The target is the bacterial protein ApaG.

Target sequence: MSETLTRGVRIIVRPRYVPEQSDPAAGQYLFAYHITIRNEGEDTVQLLSRHWVITNGEGRIEEVRGPGVVGYQPVLKPGEEFQYTSACPLDTPVGTMHGEFQMILPATGEGFDARINPFRLAVPGILN

Starting minibinder: QSMSIKELLEREIANYRRELKQLEEMIRAAGSDRLRRKYRRMYESSRAFLRALMRFLERQERS

The predicted pose of the binder on its target:
Amino acid sequence: MSETLTRGVRIIVRPRYVPEQSDPAAGQYLFAYHITIRNEGEDTVQLLSRHWVITNGEGRIEEVRGPGVVGYQPVLKPGEEFQYTSACPLDTPVGTMHGEFQMILPATGEGFDARINPFRLAVPGILN
Amino acid sequence: QSMSIKELLEREIANYRRELKQLEEMIRAAGSDRLRRKYRRMYESSRAFLRALMRFLERQERS
Repeated sequence: MSETLTRGVRIIVRPRYVPEQSDPAAGQYLFAYHITIRNEGEDTVQLLSRHWVITNGEGRIEEVRGPGVVGYQPVLKPGEEFQYTSACPLDTPVGTMHGEFQMILPATGEGFDARINPFRLAVPGILN
Repeated sequence: QSMSIKELLEREIANYRRELKQLEEMIRAAGSDRLRRKYRRMYESSRAFLRALMRFLERQERS
């Protein structure tokens, strides 16, 4: 789990292992991660793009950059939230993700990054 | 509460395919070389991730 607050934007990430779509014998490990983005601030904000850094158990890094999340660029008024679930395939039973969302204040055009603190992707029972 | 996991993987692939089409248009419409290069990097990263998801799906369909 990860939770961060940046300029009133709270981001909560809840990862889970998906055993029914994984095949450890073939080195295939699927993880789902549920994200809540909540505007606890006083200004309307909009998510424009995302950046993820994904590191597997052998230290191999992949980066994902793209516009929006799951096909949306949500506009969040004060008190509003957006939730979605996405997937991350790994070739090791453990790894990490971190990143940021590129946010904008539509009223002023000011941009800022909302940080996403590192969270672990792990098959249950692999402690560290 | 529980979501279909097969549906999640297929939905993720569909989302990335739509994203790549959007990025092609954003590259074509970019107003500067700096912005065009930024969108090309996004395209390359999303395409690589889509390929990883597709390989994951392919292996499951062969089993």

All structures and outcomes here come from computed models and their scoring, not from experiment.

The first mutant, A48R in the binder's second helix, scores above the starting design. Alanine has no lasting contact with the target, whereas arginine reaches ApaG's E62 and forms a salt bridge. That pairing of opposite charges probably explains the gain. The mutant becomes the baseline, the best design so far, on which further substitutions are made.

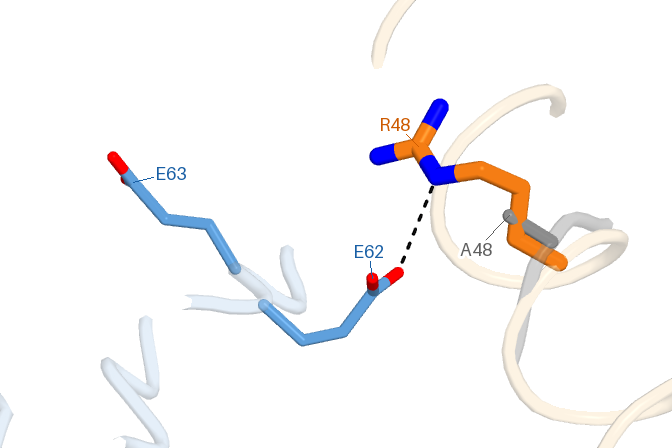
A48R beside target E62 and E63, with the old side chain in gray, the new one in orange and target residues in blue. Only one of the repeated predictions is pictured each time, with dashes for its possible hydrogen bonds; the text counts only contacts that most of the models share.

F56Y, on the same helix, scores far below the baseline. Phenylalanine nestles among target Q21, Q28, Y29, L30 and P89, but with tyrosine the binder cannot be placed reliably. The added hydroxyl may lack room or a hydrogen-bond partner, though without a trustworthy structure that remains a guess.

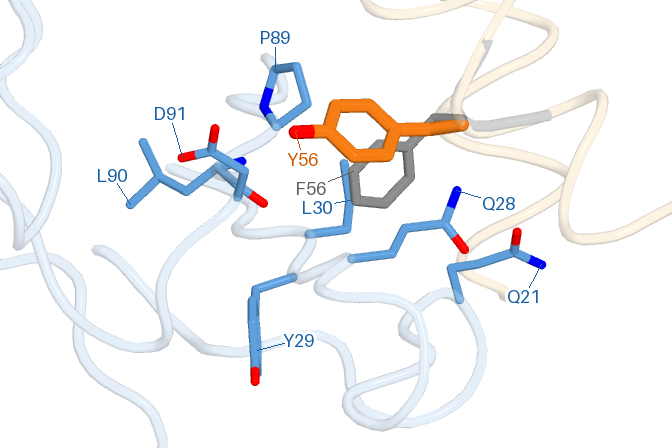
F56Y overlaid on the baseline pose, among target residues including Q21, L30 and P89.

In the first helix, Q22L scores below the baseline. Both glutamine and leucine rest against target P67. Elsewhere, binder R11 and S45 gain hydrogen bonds, while binder I5 loses touch with target E20 and binder L23 with target P67. These mixed changes offer no clear explanation.

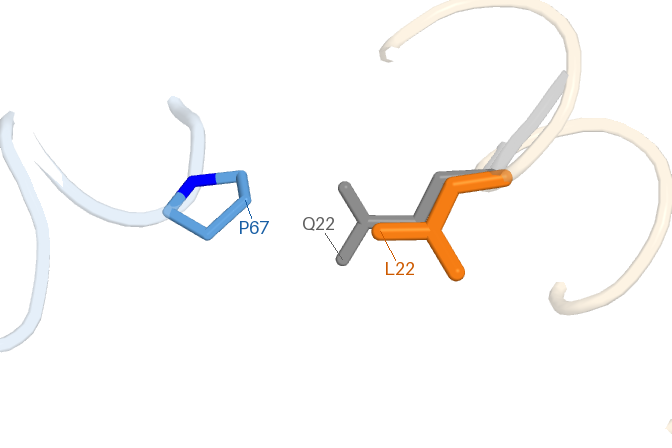
Q22L next to target P67, with the old binder overlaid on the new pose.

R59E, near the end of the second helix, lands far below the baseline. Arginine only grazes target A26 and Q28, so there is little direct contact to lose. Glutamate, however, brings a negative charge close to the target's acidic D23, making repulsion the likely cause.

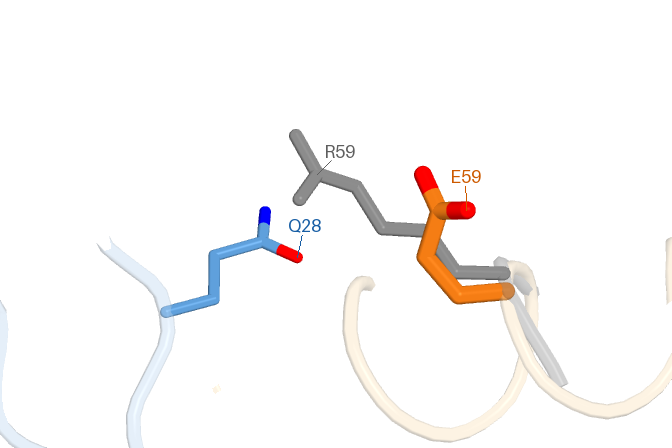
R59E near target Q28, with the old binder overlaid on the new pose.

One position along, Q60A scores above the baseline and is kept. Glutamine leans on target Q21, whereas alanine hydrogen-bonds to it through the binder's backbone. Binder R11 also picks up target V70 and the T85 backbone, and binder S45 bonds to target E62. A smaller side chain may let the helices settle more comfortably. The I5 and L23 contacts lost with Q22L vanish here too, so they appear dispensable.

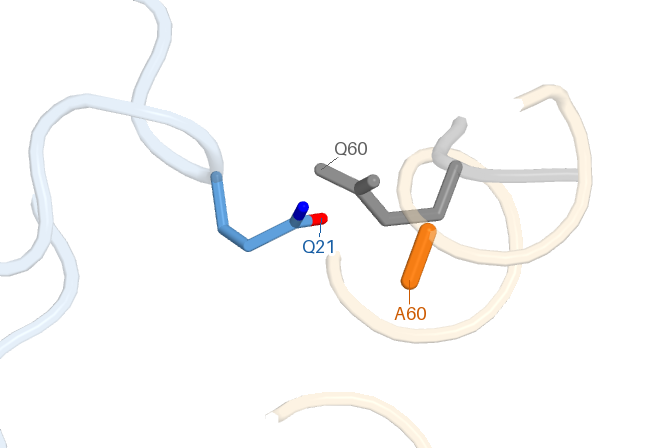
Q60A beside target Q21, with the old binder overlaid on the new pose.

Changing that alanine again, with A60T, gives a mutant that scores below the new baseline. The backbone hydrogen bond to target Q21 gives way to a faint touch. Threonine branches right next to the backbone and, like the original glutamine, may be too bulky for the approach that alanine allows.

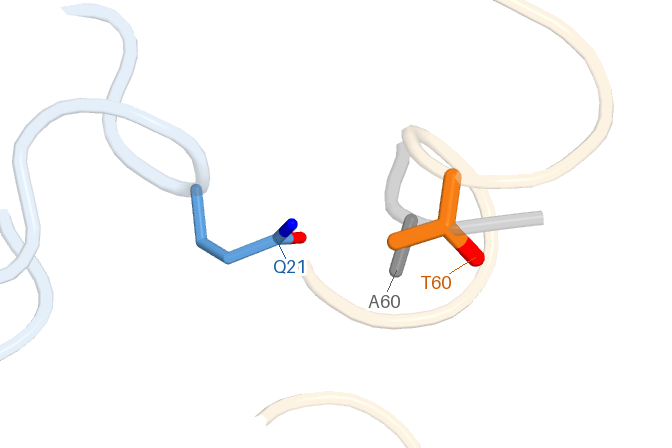
A60T alongside target Q21.

R59L scores below the baseline. In the current pose, binder R59 has a substantial role: it lies against target Q21 and D23, forms a salt bridge with D23 and hydrogen-bonds to Q28. Leucine can make neither polar interaction and merely skims this patch. Together with R59E, this suggests that the site prefers a positive charge to a neutral one, and suits a negative one least.

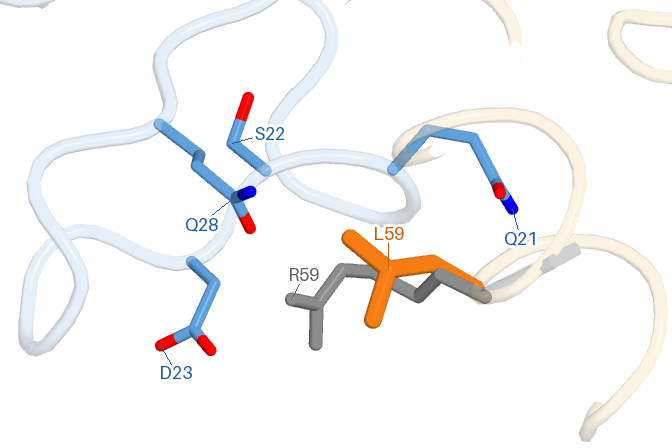
R59L with target Q21, S22, D23 and Q28.

Back in the first helix, E12Q scores about level with the baseline and is not adopted. Glutamate hydrogen-bonds to target S86. Glutamine still touches S86 but bonds to the backbone of target A87 instead, apparently trading one interaction for another of similar worth.

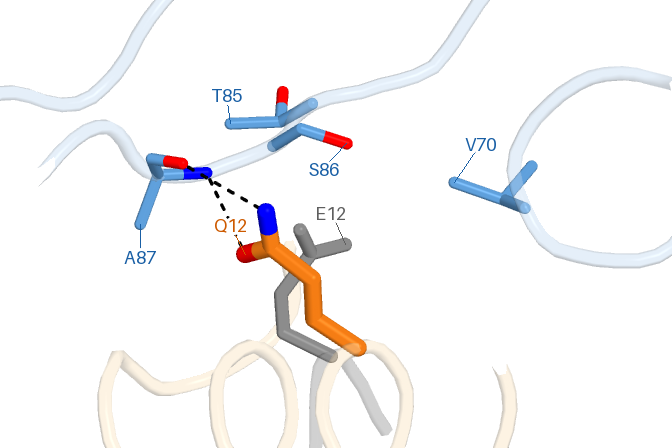
E12Q near target V70, T85, S86 and A87.

A helical turn away, L8V scores above the baseline and replaces it. Leucine covers target T85, S86 and A87, while the shorter valine keeps only T85 and S86. Meanwhile, binder I5 reaches target L30, binder Y16 meets target V64, and binder S45 bonds to the target's E63 backbone, although some packing against target E62 is lost. Trimming this side chain may improve the fit of others.

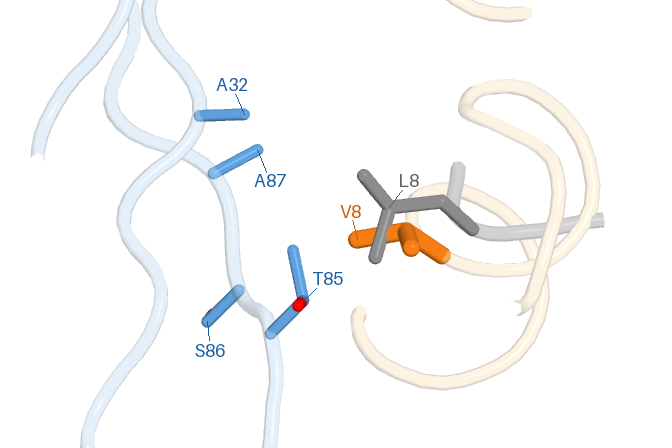
L8V with target A32, T85, S86 and A87.

N15Q, in the middle of the first helix, scores much the same as the baseline, so asparagine stays. Its packing against target V70 is replaced by a hydrogen bond from glutamine to that residue's backbone. A new hydrogen bond need not be a net gain, since both partners must give up bonds to water.

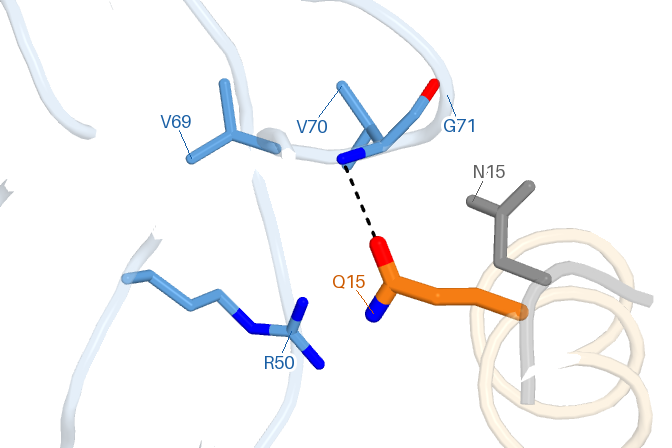
N15Q near target R50, V69, V70 and G71.

Near the start of the binder, I5Q scores far below the baseline. Isoleucine sits against target V18, Q21 and L30, while glutamine contacts target E20 instead and the whole pose shifts. New hydrogen bonds appear, but binder V8 leaves target T85 and S86, and binder R11 leaves target V70. A hydrophobic side chain here seems to anchor the first helix.

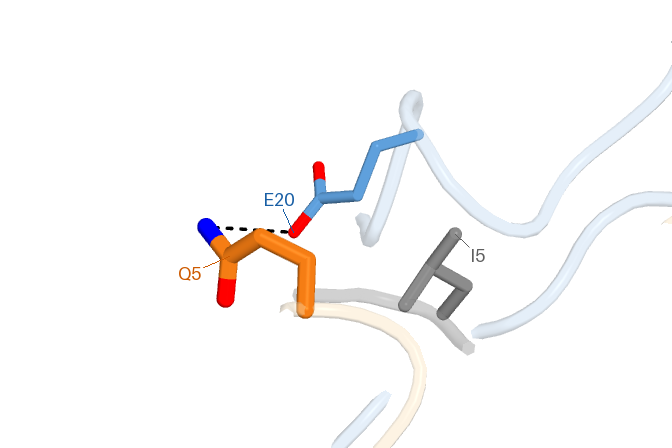
I5Q beside target E20, with the old binder overlaid on the new pose.

The mutant E19I, further along that helix, comes in below the baseline. Glutamate forms a salt bridge with target R50 and lies against P67, whereas isoleucine contacts only target G66. That nonpolar contact probably cannot repay the loss of the charge pair.

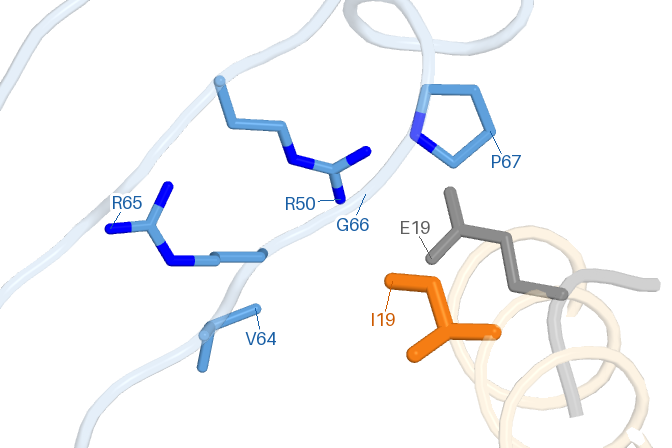
E19I with target R50 and the stretch from V64 to P67.

E12Q+S46L+R59K, spanning both helices, scores above the baseline, and all three substitutions are carried forward. Binder Q12 again exchanges the hydrogen bond to target S86 for one to the A87 backbone. At position 46, a glancing contact with target R65 becomes an equally light one with V64. Binder K59 rests on target Q21, giving up arginine's bonds to D23 and Q28 while keeping the positive charge. E12Q alone makes no difference on an earlier baseline and the other substitutions are not tested singly, so none can take the credit, and the contacts leave the gain unexplained.

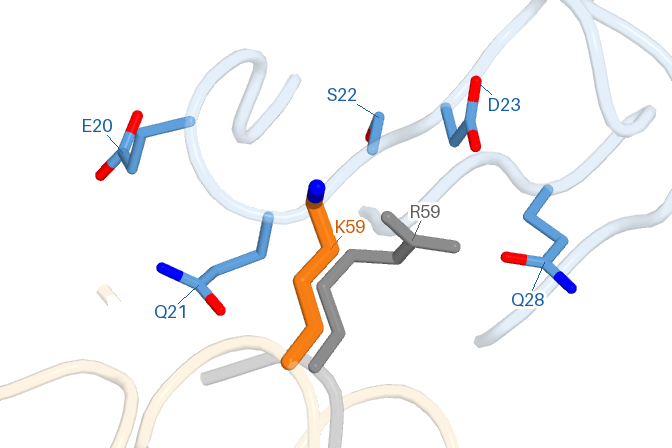
R59K beside target E20, Q21, S22, D23 and Q28.

Tried on this new baseline, N15Q again scores about even and is left out. Asparagine sits against target V70, while glutamine only brushes target P67, V70 and G71. This loop seems to accept either amide.

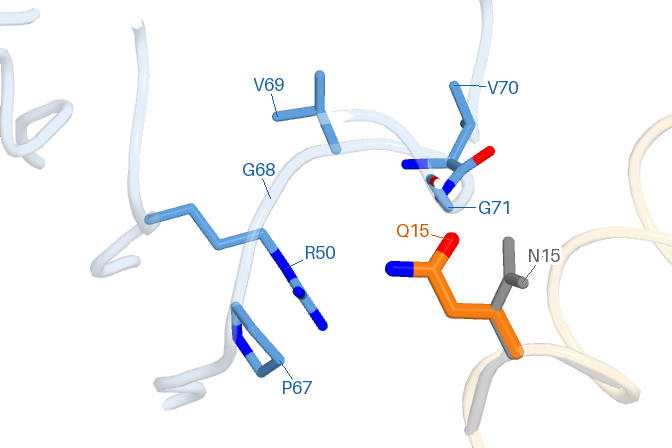
N15Q with target R50 and the stretch from P67 to G71.

I13V+N15Q+R34K scores on a par with the baseline, which stays in place. Binder positions 13, in the first helix, and 34, in the second, have no persistent target contact before or after, and binder Q15 just skims target P67 and G71. Conservative changes at or beyond the edge of an interface would be expected to matter little.

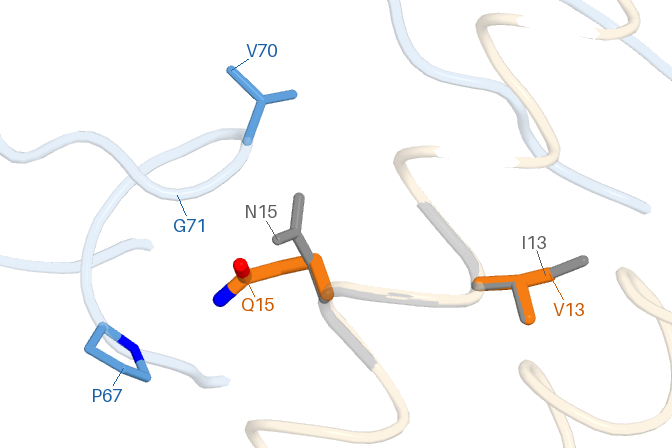
N15Q and I13V, shown with target P67, V70 and G71.

With R47Y in the second helix, the score is essentially unchanged, and the substitution is not kept. Neither arginine nor tyrosine engages the target steadily, which probably explains why such different chemistry has so little effect.

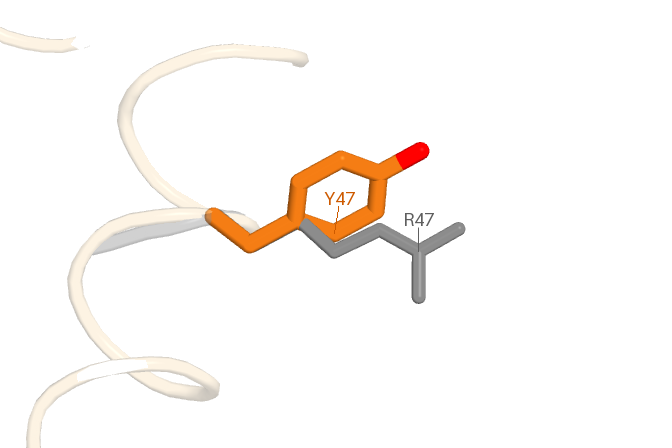
R47Y, with no target residue close enough to be drawn.

The best design overall carries L8V+E12Q+S46L+A48R+R59K+Q60A. It scores far above the starting design, and its interface is predicted with confidence.

Final sequence: QSMSIKEVLERQIANYRRELKQLEEMIRAAGSDRLRRKYRRMYESLRRFLRALMRFLEKAERS

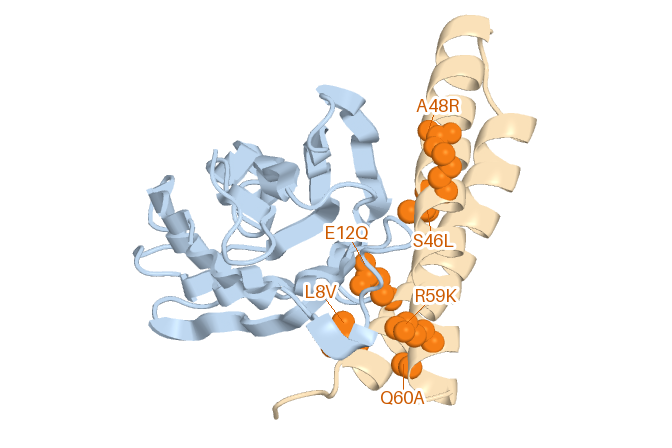
The final complex, with ApaG in pale blue, the binder in pale orange and side chains that differ from the start as orange spheres.

For a binder to this face of ApaG, the predictions favor hydrophobic anchors on both helices. Binder I5 fits against target V18, Q21 and L30, and binder F56 occupies the patch around target Y29, L30 and P89. Adding polarity, with glutamine at 5 or tyrosine at 56, is very costly. Binder F49, A52 and L53 also gather around target P89, though their importance is untested.

Around those anchors, the models favor complementary charges: glutamate at binder position 19 for target R50, arginine at 48 for target E62, and arginine or lysine at 59 near target D23. Small side chains do well at two other binder positions, with valine at 8 against target T85 and S86, and alanine at 60 beside target Q21. Binder position 12 accepts glutamate or glutamine as a hydrogen-bond partner, and 15 takes either amide.

The predictions argue against hydrophobic replacements for the charges at binder positions 19 and 59, leucine at 22, extra bulk at 60 and, especially, an acidic side chain facing the target's D23.